Client: The target is the TA system toxin CbtA family protein from Serratia fonticola: METSRITHYQRLASVLLLQHYGLSLNDTDLADETVVAGLLANGTTVQEAINPLVEKFHCKRIGASADRPSPYLTEQDVLLAAAVLDSQEQ

The starting nanobody, numbered sequentially, is: QVQLVESGGGLVQAGGSLTLSCVASGRTFSIHRMGWFRQAPGKEREFVAAITILYGIPNYADSVKGRFTISRDDAKNTVYLQMNSLKPEETAVYYCAAALRPRSSFAPSSFDYWGQGTQVTVSS

Folding the sequences together gives this model.
Amino acid sequence: METSRITHYQRLASVLLLQHYGLSLNDTDLADETVVAGLLANGTTVQEAINPLVEKFHCKRIGASADRPSPYLTEQDVLLAAAVLDSQEQ
Amino acid sequence: QVQLVESGGGLVQAGGSLTLSCVASGRTFSIHRMGWFRQAPGKEREFVAAITILYGIPNYADSVKGRFTISRDDAKNTVYLQMNSLKPEETAVYYCAAALRPRSSFAPSSFDYWGQGTQVTVSS
Repeated sequence: METSRITHYQRLASVLLLQHYGLSLNDTDLADETVVAGLLANGTTVQEAINPLVEKFHCKRIGASADRPSPYLTEQDVLLAAAVLDSQEQ
Repeated sequence: QVQLVESGGGLVQAGGSLTLSCVASGRTFSIHRMGWFRQAPGKEREFVAAITILYGIPNYADSVKGRFTISRDDAKNTVYLQMNSLKPEETAVYYCAAALRPRSSFAPSSFDYWGQGTQVTVSS
């Protein structure tokens, strides 16, 4: 169901934004279901949608250090967030 | 401050096509979304189309879906509205609008800056 895929995309984005940047989904264009539908149709992952946002707005990553300065989401970050969502949906 | 200047309006026969352009200037880095509204005499301003600047994802009013295409040229801070198969009821002043904040609503109140408008007249 298209709505189910959109909702899941938004929930995953919301977890990542809050955990790593202290942002809510409503602080971003990803709160718009039409935007998410378009991203899903293009095969754009949540990581690929958030990292350009991080770049454009110079978002600071919670827990960043001089030894590990990258502000961007990694595949590990996405896997952990997905696991959190899976446990909540049980 | 953001300034929006529309162009491309005019007179066209029913079934014809027009392309509208909107050039943004000023503090354009803060624009999240740009789009088009129209207002016919005696009617409220209605949403036509919008596009997200970061993602390039369009949104259309149901009445224009499949006939109108919105696109952007990031290098020129310009959005375009290609209008095909125009109908007489689409005669209106077309306004460019820009939203500085991410919003899921397409009400006029969700847009922060407006152009002066360009007249589109579709004759029978």

Consultant: All structures and binding effects here are computed predictions, not measurements.

Client: Is T52I with F106Q an improvement over the starting design?

Consultant: No, it's predicted to be on par, so the start remains the running best. In CDR2, isoleucine keeps threonine's contact with target D29 and adds V35. In CDR3, glutamine loses phenylalanine's faint touch on target D32, and binder R33 loses its salt bridge to that aspartate. Gains and losses may cancel.

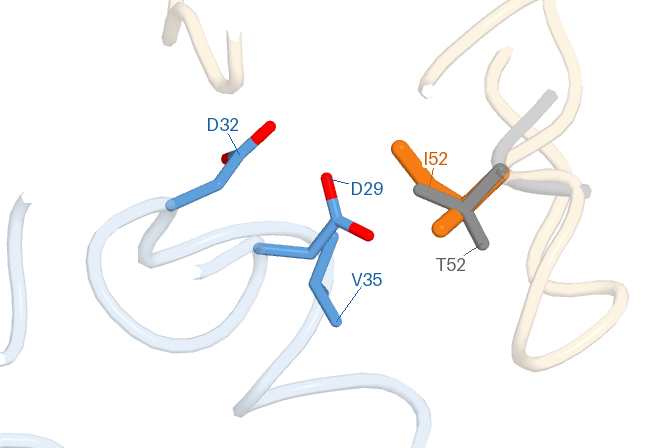
T52I beside target D29, D32 and V35, with the old side chain gray, the new one orange and target residues blue. Only one of the repeated predictions is pictured each time, with dashes for its possible hydrogen bonds; the text follows the consensus of the predictions, so the two can differ.

Client: Is I53D with Y55L an improvement or a regression?

Consultant: A large predicted regression, with no reliable pose. Both sit in CDR2. I53 only grazes target K56, but Y55 lies against target D29, L30, V35, L39 and A49 and hydrogen-bonds to the A49 backbone. Leucine cannot make that bond, though the new charge at 53 could also hurt.

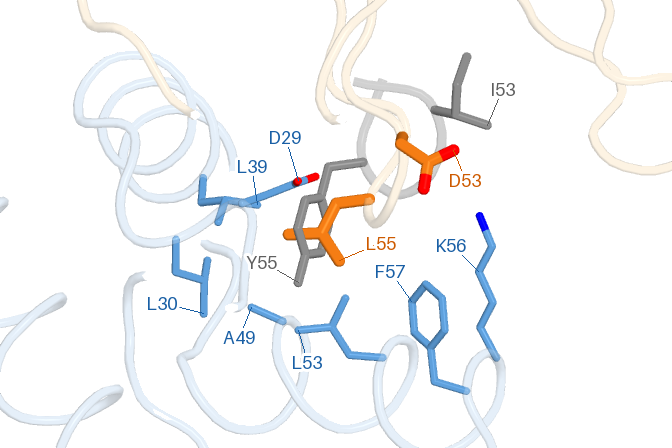
Y55L and I53D with target D29, L30, L39, A49, L53, K56 and F57.

Client: Does Y55F alone make the nanobody bind better?

Consultant: No, it's predicted to bind far worse, again without a dependable pose. Phenylalanine keeps the ring and removes only the hydroxyl, which suggests this mostly hydrophobic site needs a hydrogen-bond donor for the target's A49 backbone.

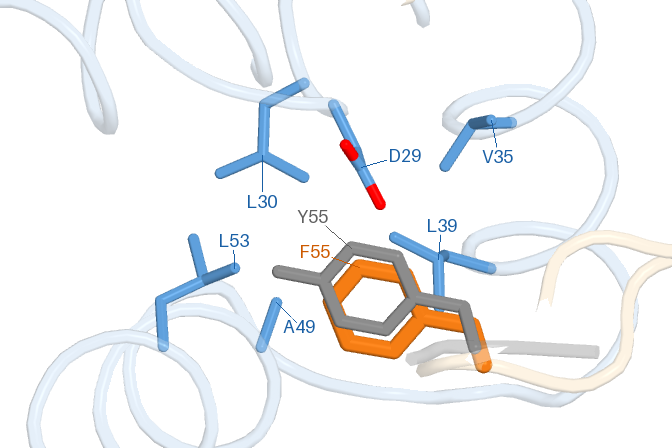
Y55F among target D29, L30, V35, L39, A49 and L53.

Client: Rank I57W with S104R against the running best.

Consultant: The running best is predicted to bind far more strongly, and the variant finds no convincing placement. I57 in CDR2 rests on target V35, G38 and L39, while S104 in CDR3 just brushes target D32. Both replacements are much bulkier, and this step cannot separate their effects.

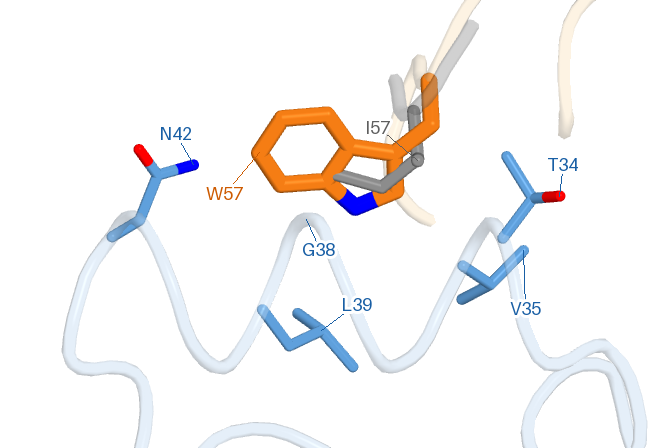
I57W beside target T34, V35, G38, L39 and N42.

Client: Does I31V with P102L improve on the running best?

Consultant: No, the prediction is a step backward. In CDR1, valine loses isoleucine's light contact with target K56. In CDR3, proline sits against target D27, T28 and D29, whereas leucine meets D29 and D32. Proline's rigid ring may hold the loop against that stretch, but either mutation could be responsible.

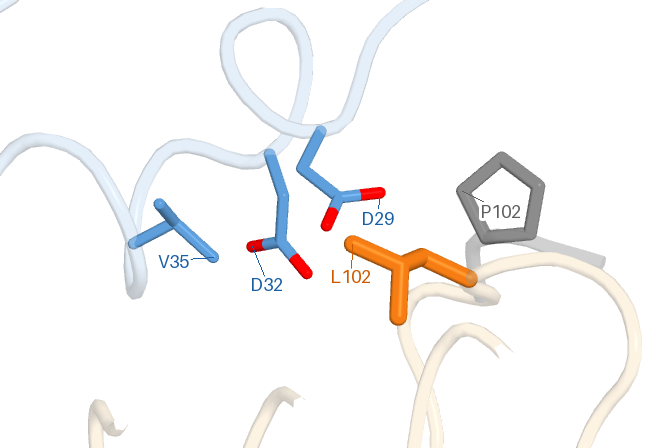
P102L near target D29, D32 and V35, with the old binder laid onto the new pose.

Client: For binding, is S104R alone an improvement or a regression?

Consultant: A predicted improvement, and it becomes the running best. Where serine hardly reaches target D32, arginine lies along A31 and D32 and forms a salt bridge with E33. A long, positive side chain suits this acidic patch. That also points to I57W as the earlier problem, perhaps because tryptophan crowds the target helix.

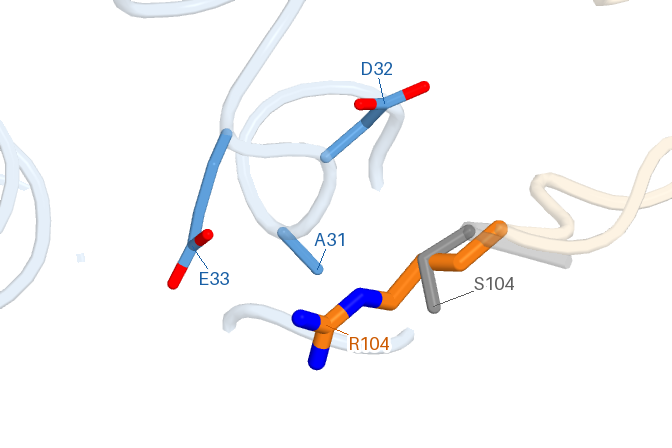
S104R with target A31, D32 and E33.

Client: Does adding I53M and P102H strengthen binding?

Consultant: No, predicted binding weakens. Methionine skims target K56 just as isoleucine does, while histidine keeps target T28 and D29 but gives up D27. Binder N59 gains a hydrogen bond to target D32, yet binder R104 leaves target A31, hinting that CDR3 sits less well.

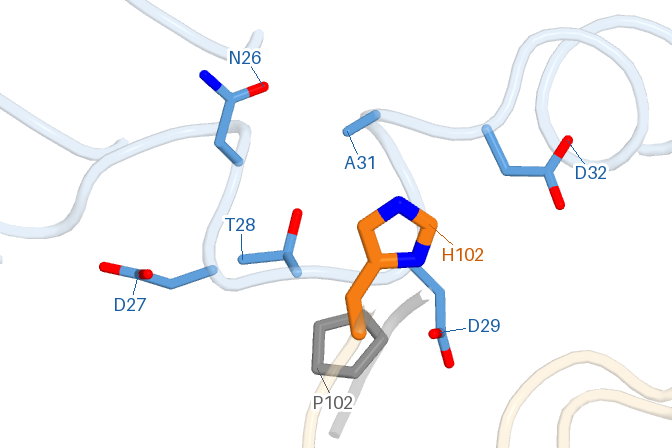
P102H beside target N26, D27, T28, D29, A31 and D32.

Client: Which binds more strongly, I53Q with P102Y or the running best?

Consultant: The running best, by prediction. Glutamine also just skims target K56. Tyrosine spreads over target T28, D29, A31 and D32 but loses D27, and binder R104 again leaves target A31. Binder R33 gains a salt bridge to target D29 and binder N59 a hydrogen bond to target D32, so added contacts do not guarantee improvement. Proline looks preferable, though each replacement comes with another mutation.

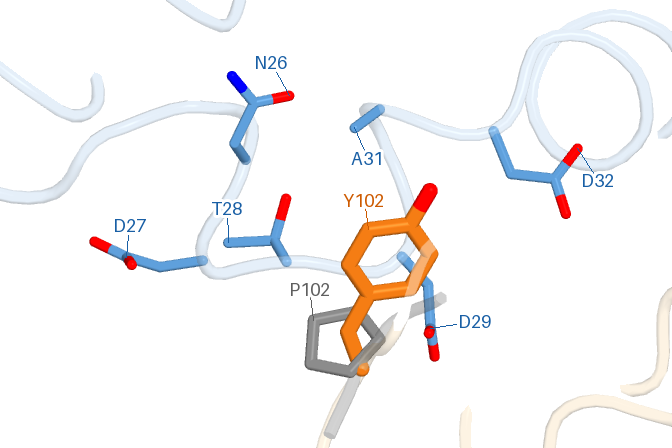
P102Y beside target N26, D27, T28, D29, A31 and D32.

Client: Is S30A an improvement?

Consultant: No, it's computed to be on par, and is not kept. Neither side chain at this CDR1 position holds a steady contact with the target. Binder H32 picks up a hydrogen bond to target D29, without evident benefit.

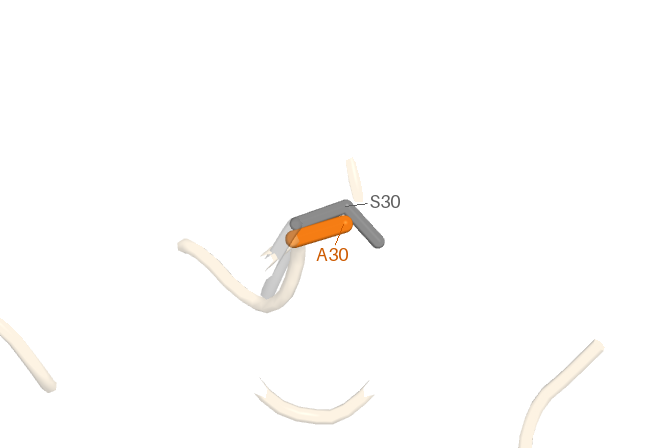
S30A, with no target residue close enough to draw.

Client: Is H32Y a gain or a loss for binding?

Consultant: A predicted loss. Histidine and tyrosine at this CDR1 position both rest against target F57, so the contacts don't explain the difference.

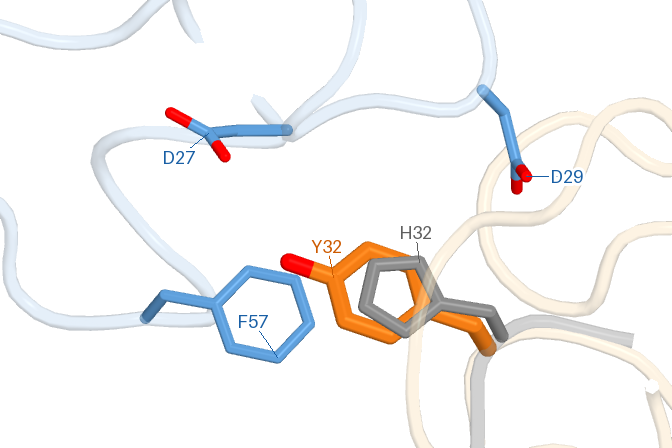
H32Y with target D27, D29 and F57.

Client: Does Y55M make it bind better?

Consultant: No, modelled binding is far worse, and no pose is trustworthy. Methionine is hydrophobic, but has neither tyrosine's flat ring nor a donor for the target's A49 backbone. Hydrophobicity alone appears insufficient here.

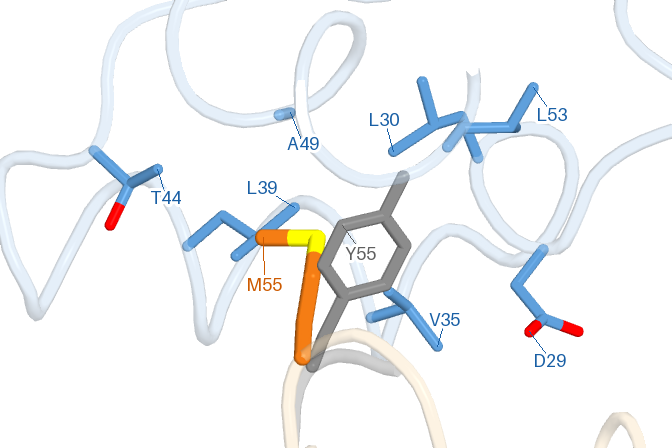
Y55M laid onto the earlier design's pose, among target D29, L30, V35, L39, T44, A49 and L53.

Client: How does R104F rank against the running best?

Consultant: The running best is expected to bind more strongly. Phenylalanine keeps contact with target D32 but loses A31 and the E33 salt bridge. Arginine's advantage therefore seems to come from charge and reach rather than bulk.

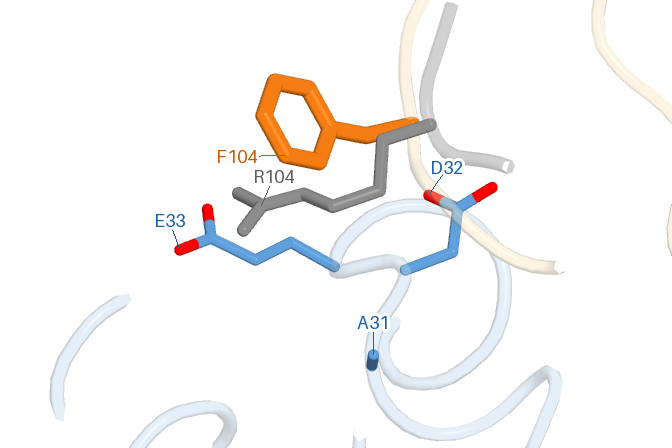
R104F with target A31, D32 and E33.

Client: Is T52R with L54T an improvement?

Consultant: No, it's predicted to be a big step backward. Arginine turns threonine's contact with target D29 into salt bridges to D29 and D32, and also reaches V35. Nearby in CDR2, L54 lies on target P52, L53 and K56, and the smaller threonine loses K56.

The binder's F29 backbone gains a hydrogen bond to target K56, but binder R33 loses its bridge to target D32, binder I57 its contact with target G38, and binder N59 its hydrogen bond to target T34. Arginine may compete with R33 and unsettle CDR2, or the lost leucine may matter more.

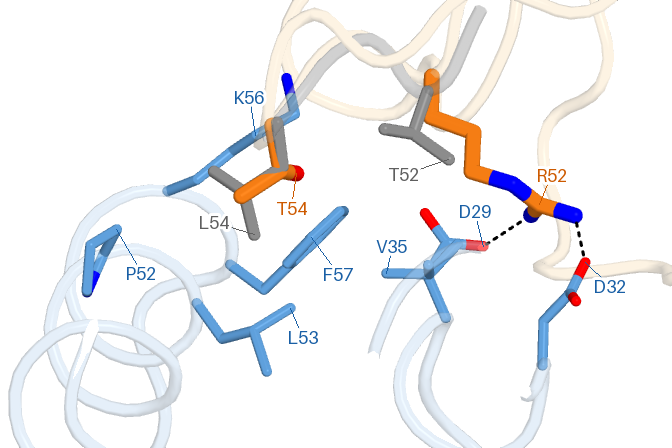
L54T and T52R with target D29, D32, V35, P52, L53, K56 and F57.

Client: Is F29S with R103G an improvement or a regression?

Consultant: An improvement in the prediction, so both join S104R in the running best. In CDR1, serine grazes target K56 and F57 as phenylalanine does. In CDR3, arginine only brushes target D32, and glycine brushes D29 and D32. Binder H32 gains a hydrogen bond to target D29, while binder R33 loses its bridge to target D32. Shedding underused bulk may let the loops settle, but the contacts give no clear explanation.

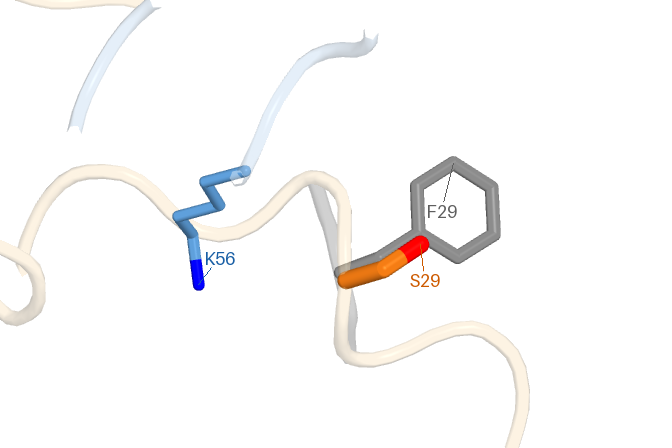
F29S beside target K56.

Client: Do S30Y and I57V raise binding?

Consultant: No, predicted binding falls sharply. Tyrosine, like serine, makes no lasting target contact. Isoleucine covers target V35 and G38, whereas the shorter valine meets T34 and V35. Glycine leaves a hollow on the helix that isoleucine may fill better, although S30Y could contribute indirectly.

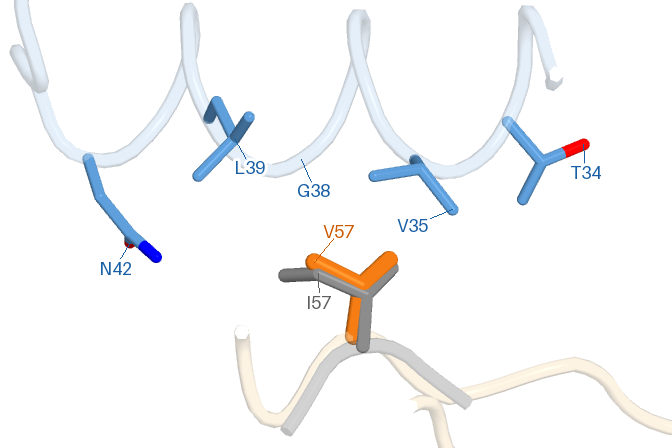
I57V beside target T34, V35, G38, L39 and N42.

Client: Rank I31Q with Y55W against the running best.

Consultant: The variant appears stronger in the prediction, and both mutations are kept. Glutamine lightly touches target F57 as well as K56. Tryptophan retains tyrosine's contacts with target D29, L30, V35, L39 and A49, including the backbone hydrogen bond. Its indole offers both a ring and an NH donor, a combination leucine, phenylalanine and methionine lack.

The binder's S29 backbone now bonds to target K56, and binder R33 packs against target D29 and forms a salt bridge with it, while binder H32 loses its bond and T52 its packing there. Neither mutation can take sole credit.

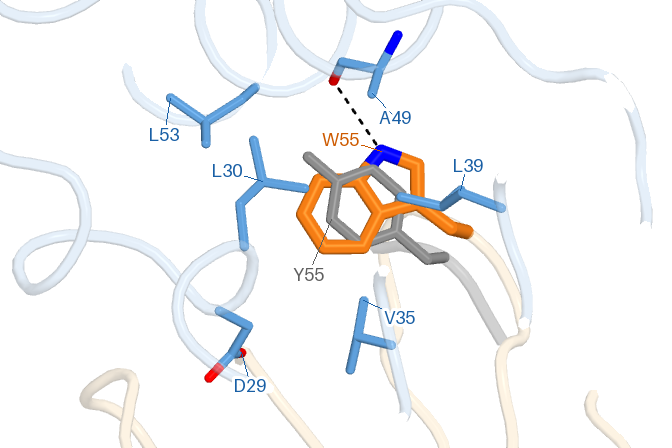
Y55W among target D29, L30, V35, L39, A49 and L53.

Client: Which design is best overall?

Consultant: The one carrying F29S, I31Q, Y55W, R103G and S104R, with a confidently modelled interface and far better predicted binding than the start: QVQLVESGGGLVQAGGSLTLSCVASGRTSSQHRMGWFRQAPGKEREFVAAITILWGIPNYADSVKGRFTISRDDAKNTVYLQMNSLKPEETAVYYCAAALRPGRSFAPSSFDYWGQGTQVTVSS

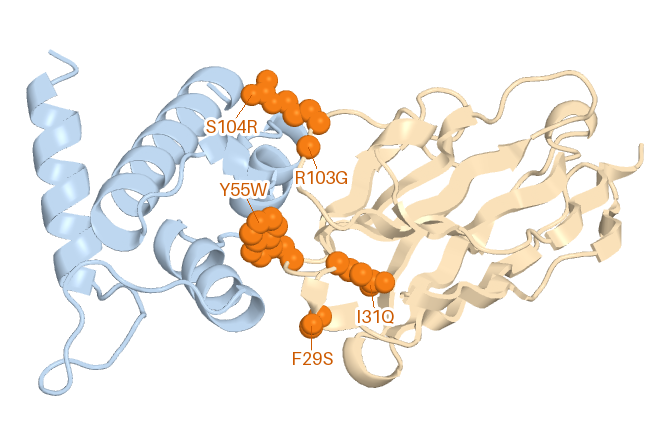
The whole final complex, with the target pale blue, the binder pale orange and side chains that differ from the start as orange spheres.

Client: What does this target want from a binder?

Consultant: The predictions favor an aromatic hydrogen-bond donor at binder position 55, tyrosine or tryptophan, lying among target L30, V35 and L39 and bonding to the A49 backbone. Around it, they favor retaining binder L54 against target P52, L53 and K56, binder I57 over target V35, G38 and L39, and binder H32 on target F57.

On the acidic stretch, they favor binder R33 pairing with target D29 and D32, and arginine at 104, which in the final model contacts target A31 and D32 and hydrogen-bonds to N26 and the A31 backbone. Binder P102 fits along target D27 to D29, with the neighboring G103 bonding to D29 through its backbone.

They disfavor losing the donor at binder position 55, tyrosine at 32 and phenylalanine at 104. Less certainly, since those mutations come in pairs, they disfavor resizing I57, replacing P102, or combining arginine at 52 with threonine at 54.